A helical surface that mixes greasy side chains with charged ones poses an awkward chemical problem. A binder has to cover the hydrophobic parts without stranding nearby polar groups, which need new partners once their water is pushed aside. The target here, a periplasmic heavy metal sensor from Mesonia, presented such a surface.

Target sequence: MMKKYAFFLFFGLLSLGLQAQHQLLLMEATPKIEKKADFESKKIAKLLALGPDERLLVRNALMVHEVQKQKIEKTTWSAARKKAMYDKIDATLTGELANILTPNQFKIFMRYQEDQRQKLRQQQKVENADKIRTQGQTNKF

The starting design was a three-helix minibinder of 63 residues: MSEREEAIRRLARAIAILRAKGREPSPNLLENFREVSEGDGISEKERKDRIEENQLIVQELLQ

The predicted pose of the binder on its target:
Amino acid sequence: MMKKYAFFLFFGLLSLGLQAQHQLLLMEATPKIEKKADFESKKIAKLLALGPDERLLVRNALMVHEVQKQKIEKTTWSAARKKAMYDKIDATLTGELANILTPNQFKIFMRYQEDQRQKLRQQQKVENADKIRTQGQTNKF
Amino acid sequence: MSEREEAIRRLARAIAILRAKGREPSPNLLENFREVSEGDGISEKERKDRIEENQLIVQELLQ
Repeated sequence: MMKKYAFFLFFGLLSLGLQAQHQLLLMEATPKIEKKADFESKKIAKLLALGPDERLLVRNALMVHEVQKQKIEKTTWSAARKKAMYDKIDATLTGELANILTPNQFKIFMRYQEDQRQKLRQQQKVENADKIRTQGQTNKF
Repeated sequence: MSEREEAIRRLARAIAILRAKGREPSPNLLENFREVSEGDGISEKERKDRIEENQLIVQELLQ
């Protein structure tokens, strides 16, 4: 009987620790990160017809991901280690969204993500072409 | 890599990350993984194998 109370208190403390870690990451979000997550979650909710509960869960997942991304960016890790850690947090976000979304919604979301990546790649090509044209006579030393 | 291949890779890794933290993936996550992978002809055995491959990677990454 007395050992059951010690086990219960220990298990309860572990559960609170995991919840506190998630809330600490959310509390690290700057106003800029919050505005970005609010904007993106609104777009996703409209795209997928999410209810308010699902939208909030998506918003929080995006905020945690952005906080973690910025923490990785500020490290002095090698490019290879940063890439491995970016891959980890990207997989975590994908899994959280797959927990929230139905299979049909998830497929639509993955296509949306691919379209955004393709738009960013196209913008980079245009910017690079403009730089070369405007900087035409740059010498390297 | 195709959109489907990338999603399958990320979902297998997500499942491995959850299990490395002592959590079980939800039924909805597992259904999403099954639906995306079946569209690419991947069997239940191959899904399990991909999760196990990622468990090794994740354990080194979380160390």

Every structure and outcome below was computed, and none was measured. Each mutant was made from the best design so far, called the parent.

## Mutant 1: Ala7 and Ile17

Once p.Ala7Ile and p.Ile17Glu were introduced into helix 1, the binder was predicted to bind about as before. Ile7 kept alanine's contact with target Met110 and also reached Phe106, while Glu17, like the isoleucine before it, lay against target Lys88. Elsewhere, binder Glu3 slipped off target Met110, so gains and losses may have cancelled. Neither mutation was kept.

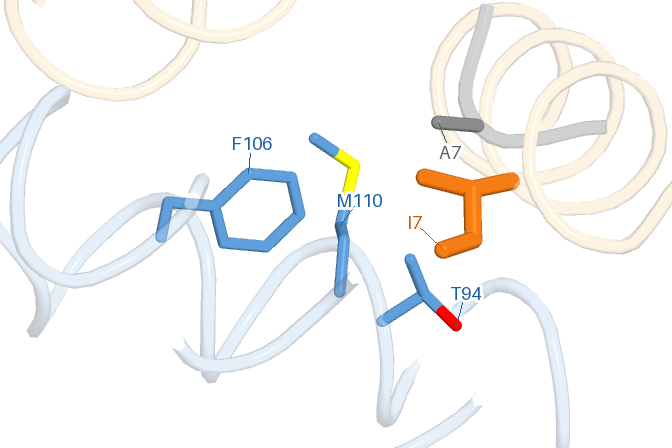
The p.Ala7Ile site, with the old side chain in gray, the new one in orange, and target Thr94, Phe106 and Met110 in blue. Here and below, any dashes link polar atoms that lie close in one sampled model; the discussion ignores those that don't recur across predictions.

## Mutant 2: Glu3 and Asn28

Here is what p.Glu3Lys and p.Asn28Asp did: they sharply lowered predicted affinity, leaving no reliable binding arrangement. Binder Glu3 had touched target Met110 and hydrogen-bonded to the Arg111 backbone. Asn28, in helix 2, had bonded to the target backbone at Ala98, Asn99 and Leu101. Aspartate lacks asparagine's hydrogen-bond donor, a plausible cause, but either mutation could have been responsible.

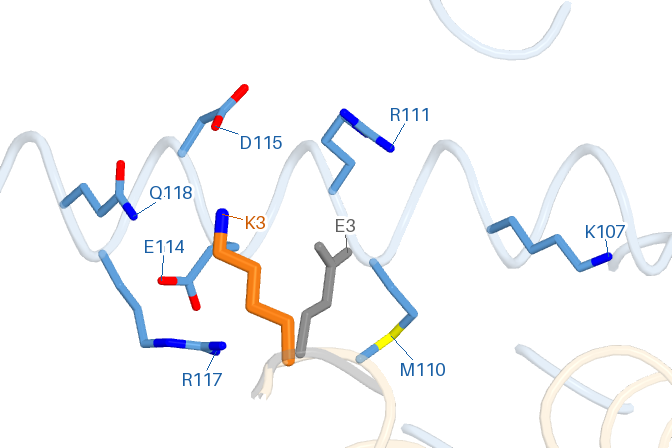
The p.Glu3Lys mutation overlaid on the parent's pose, near target Met110, Arg111 and Arg117.

## Mutant 3: Asn32

The outcome of p.Asn32Met was a much less stable modelled complex, with no dependable pose. From helix 2, Asn32 had hydrogen-bonded to the backbone of target Ala98 and Leu101 while nestling against Ala98, Pro103 and Phe106. Methionine offered hydrophobic surface, but probably could not make up for the amide's bonds.

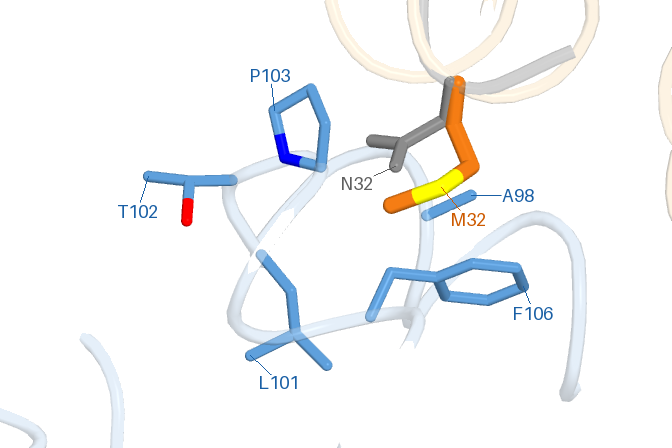
The p.Asn32Met mutation overlaid on the parent's pose, among target Ala98, Leu101, Pro103 and Phe106.

## Mutant 4: Arg10

With p.Arg10Trp, predicted binding suffered badly, and the binder could not be placed with confidence. Arg10, in helix 1, had stretched across target Asp90, Ala91 and Thr94, forming a salt bridge with Asp90. A rigid, neutral indole could not supply that charge pair and may also have been too broad.

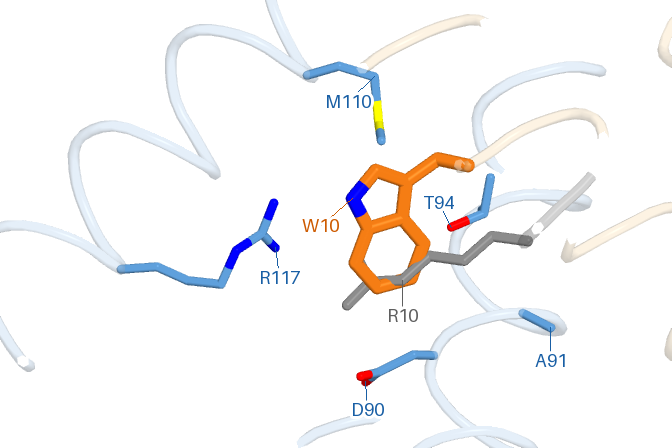
The p.Arg10Trp site beside target Asp90, Ala91 and Thr94.

## Mutant 5: Arg10 again

Next to the parent, the p.Arg10Lys mutant was predicted to bind worse. Lys10 still touched target Ala91 and Thr94 and still sat near the like charge of Arg117, but it lost Asp90 altogether. Positive charge alone was apparently insufficient, perhaps because the salt bridge needed arginine's longer reach and forked tip.

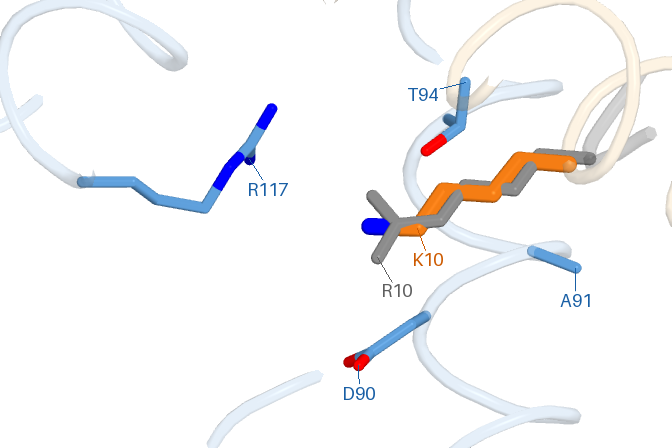
The p.Arg10Lys site with target Asp90, Ala91, Thr94 and Arg117.

## Mutant 6: Ala14

Once p.Ala14Ile was made, the modelled binder held the target far more loosely, with no trustworthy fit. Ala14, in helix 1, had only grazed target Ala91 and Gly95. Such small residues let helices approach closely, so a branched side chain may have wedged the two apart.

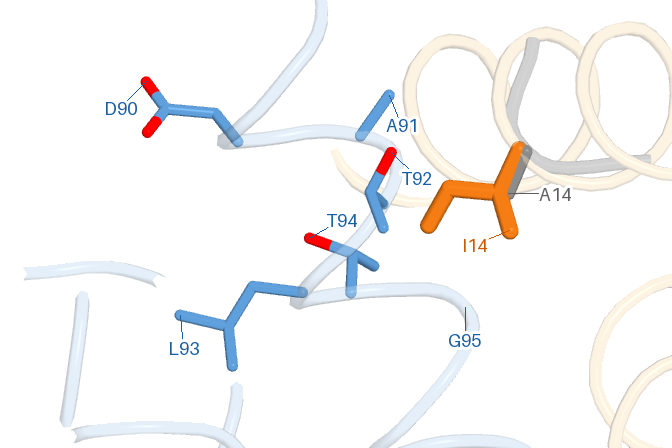
The p.Ala14Ile mutation overlaid on the parent's pose, facing target Ala91, Thr94 and Gly95.

## Mutant 7: Asn32 again

What p.Asn32Ala did was cut predicted affinity steeply, leaving the pose uncertain. The mutation removed the amide that had bonded to the backbone of target Ala98 and Leu101. Since a small nonpolar residue failed just as the longer methionine had, missing hydrogen bonds looked a likelier cause than crowding.

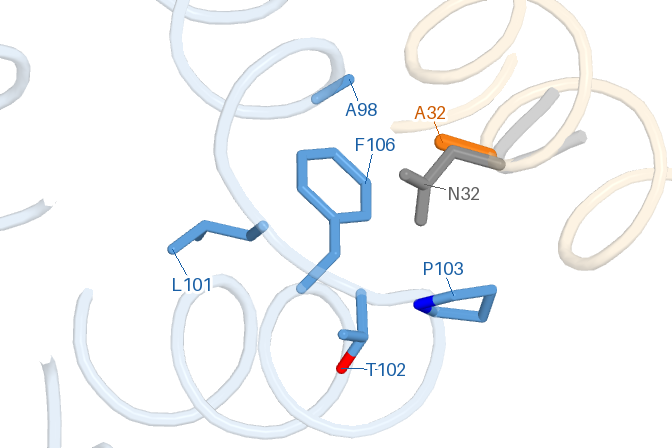
The p.Asn32Ala mutation overlaid on the parent's pose, with target Ala98, Leu101 and Phe106.

## Mutant 8: Arg9 and Arg13

Together, p.Arg9Ala and p.Arg13Lys destabilized the computed complex. In helix 1, Arg9 had merely brushed target Asp87, and Ala9 made no lasting contact. Lys13 rested on target Ala91 as arginine had. These small differences did not clearly explain the loss or assign it to either mutation.

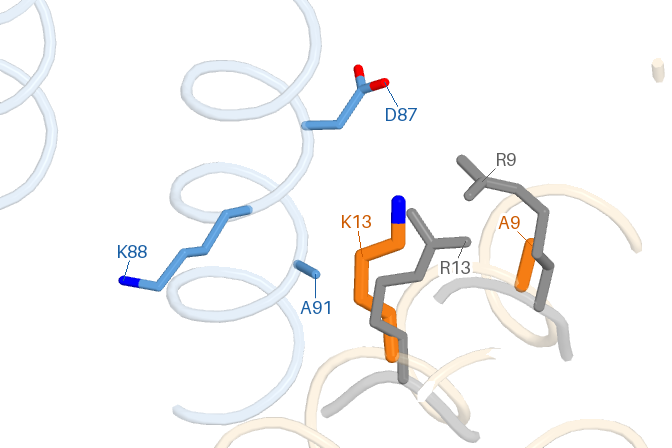
The p.Arg13Lys and p.Arg9Ala sites opposite target Asp87, Lys88 and Ala91.

## Mutant 9: Arg50

As for p.Arg50Ala, predicted binding suffered greatly, and no convincing complex emerged. Arg50, in helix 3, had made no persistent contact with the target, so the interface did not explain this result. The arginine may have helped support the binder's own fold.

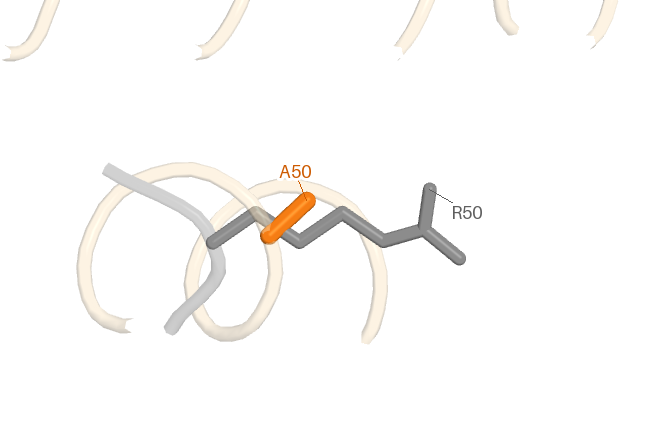
The p.Arg50Ala site, with no target residue close enough to be drawn.

## Mutant 10: Glu35

Compared with the parent, the p.Glu35Leu mutant was predicted to bind far worse, without a well-defined pose. Glu35, in helix 2, had leaned on target Pro103 and formed a salt bridge with Lys107. Leucine could in principle cover the proline but had no charge to offer the lysine, which suggested that the bridge mattered.

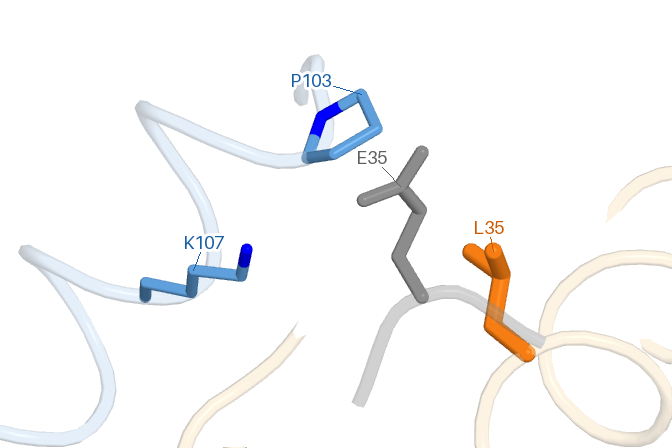
The p.Glu35Leu mutation overlaid on the parent's pose, beside target Pro103 and Lys107.

## Mutant 11: Ser26 and Asn32

With p.Ser26Thr and p.Asn32Leu in place, the binder was expected to bind much more loosely, and its position became unreliable. Ser26, in a binder loop, had hydrogen-bonded to target Asn99, and threonine retained a hydroxyl. Leucine, however, could not reproduce Asn32's bonds to the target backbone. The earlier Asn32 mutants made it the likelier culprit, though threonine was never tested alone.

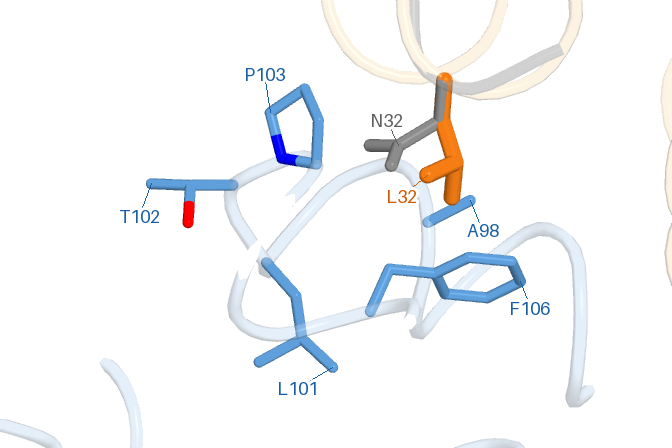
The p.Asn32Leu mutation overlaid on the parent's pose, near target Ala98, Leu101 and Pro103.

## Mutant 12: Arg13 and Leu62

Here is what p.Arg13Leu and p.Leu62Asn did: they raised predicted affinity, and this mutant became the parent. Leu13 covered target Ala91 as arginine had, now matching a methyl group with an uncharged side chain. In helix 3, Asn62 replaced leucine's packing against target Lys88 with a hydrogen bond.

Binder Ala7 also gained contact with target Phe106, and binder Lys21 no longer sat near the like charge of Lys88. Less repulsion and better polar pairing may both have helped, but neither mutation could be credited alone.

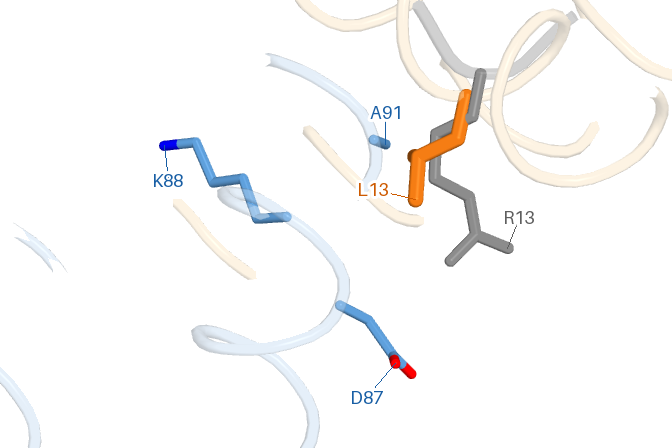
The p.Arg13Leu site with target Asp87, Lys88 and Ala91.

## Mutant 13: Leu11 and Ile17

The result of p.Leu11Tyr with p.Ile17Glu was a less stable predicted complex, in a shifted pose. In helix 1, Leu11 had sat against target Thr94 and Phe106, whereas Tyr11 kept Phe106 and traded Thr94 for Met110. Glu17 added a salt bridge to target Lys88 and a hydrogen bond to Thr92.

Meanwhile, binder Ala7 lost target Phe106, and binder Glu3 lost the salt bridge it made to target Arg117 in this parent. The bulkier tyrosine may have displaced the helix, costing more than the new bonds repaid.

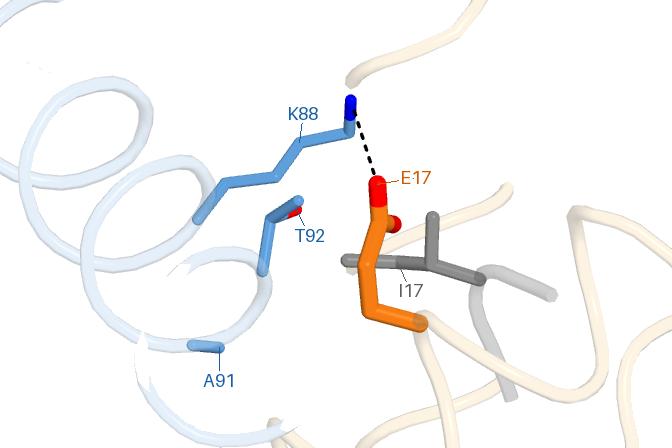
The p.Ile17Glu site with target Lys88, Ala91 and Thr92.

## Mutant 14: Ala7

In the case of p.Ala7Trp, modelled binding suffered severely. Ala7 had tucked against target Phe106 and Met110. The mutant docked differently, with Trp7 contacting target Leu26, Ala29, Met63 and Val64 and hydrogen-bonding to the Leu26 backbone. The original site had accommodated isoleucine in the first mutant, but apparently lacked room for an indole.

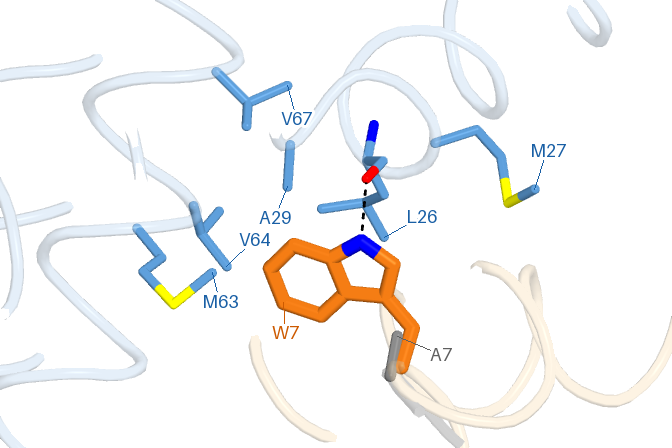
The p.Ala7Trp site, with the parent overlaid on the mutant's pose, near target Leu26, Ala29, Met63 and Val64.

## Mutant 15: Leu11 and Leu61

Next to the parent, the mutant carrying p.Leu11Tyr and p.Leu61Ile was predicted to bind far worse, with no credible docking. Leu61, in helix 3, had only skimmed target Arg81 and Ala84, while Leu11 had engaged target Thr94 and Phe106. Both Tyr11 mutants had now lost ground, hinting at a poor fit for the ring, although each carried a second mutation.

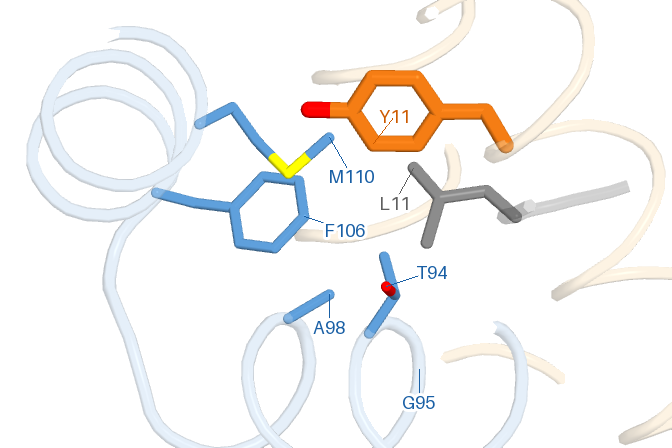
The p.Leu11Tyr site among target Thr94, Phe106 and Met110.

## Mutant 16: Glu3

Once p.Glu3Val was introduced, the binder was predicted to bind more tightly, and this mutant became the parent. Near the start of helix 1, Glu3 had touched target Gln113 and Glu114 and formed a salt bridge with Arg117. Val3 gave up the bridge but packed against all of these and target Met110, which binder Ala7 stopped touching. Covering methionine and the carbon stems of the polar residues probably outweighed an exposed charge pair. Removing an acid beside Glu114 may also have helped.

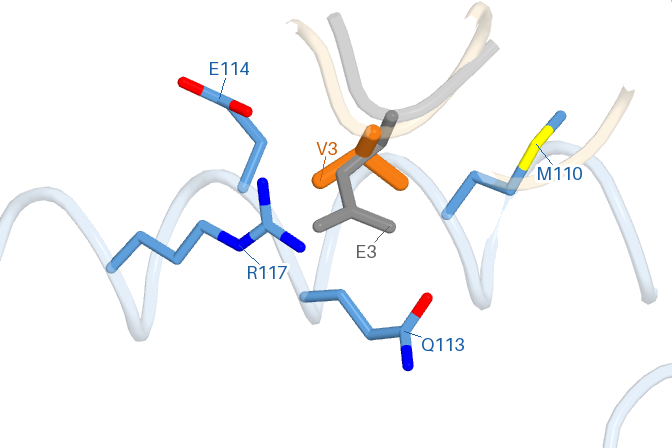
The p.Glu3Val site with target Met110, Gln113, Glu114 and Arg117.

## Mutant 17: Ala14 and Glu31

The effect of p.Ala14Val and p.Glu31Ala was to lower predicted affinity, so neither was kept. Val14 pressed on target Ala91 and Gly95, which alanine had hardly reached, while Ala31 in helix 2 gave up most of glutamate's contact with target Pro103. Crowding at position 14 would fit the isoleucine result, but the lost packing at 31 could equally have contributed.

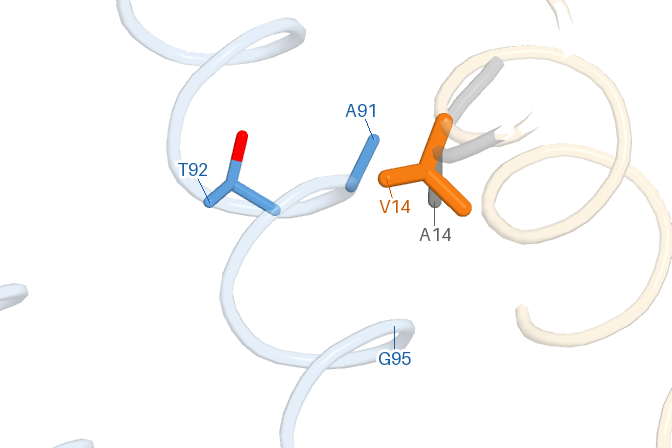
The p.Ala14Val site facing target Ala91, Thr92 and Gly95.

## What this target wanted

The best design carried p.Glu3Val, p.Arg13Leu and p.Leu62Asn. It was predicted to bind far better than the starting design, with a confidently modelled interface.

Final sequence: MSVREEAIRRLALAIAILRAKGREPSPNLLENFREVSEGDGISEKERKDRIEENQLIVQELNQ

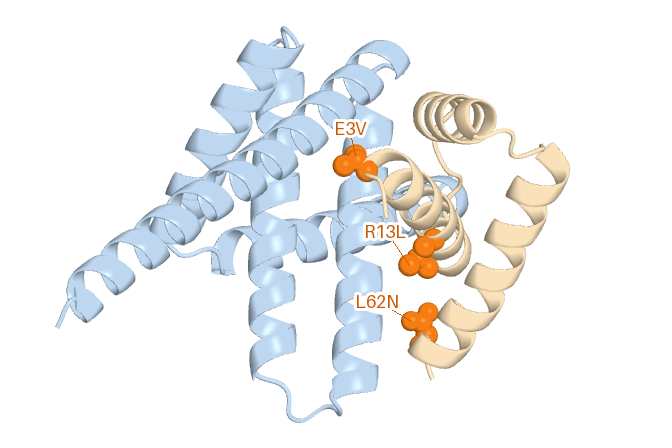
The whole final complex, with the target in pale blue, the binder in pale orange, and side chains that differ from the start as orange spheres.

The predictions favored a set of precise polar anchors. The best supported were binder Asn32, bonding to the backbone of target Ala98 and Leu101, Arg10 paired with target Asp90, and Glu35 paired with target Lys107. Binder Ser26 and Asn28 added hydrogen bonds around target Asn99, though neither was tested alone.

Around these anchors, the predictions favored modest nonpolar side chains: Val3 and Val36 on target Met110, Ala7, Leu11 and Val36 on target Phe106, and a small Ala14 opposite target Ala91 and Gly95. Leu13 and Asn62 were supported only as a pair, and Asn62's hydrogen bond did not persist in the final model.

The changes to avoid, by these predictions, were nonpolar replacements for the anchors, even lysine for Arg10, tryptophan at binder position 7, branched residues at 14, and probably tyrosine at 11. They also favored keeping binder Arg50, despite its lack of steady contact with the target.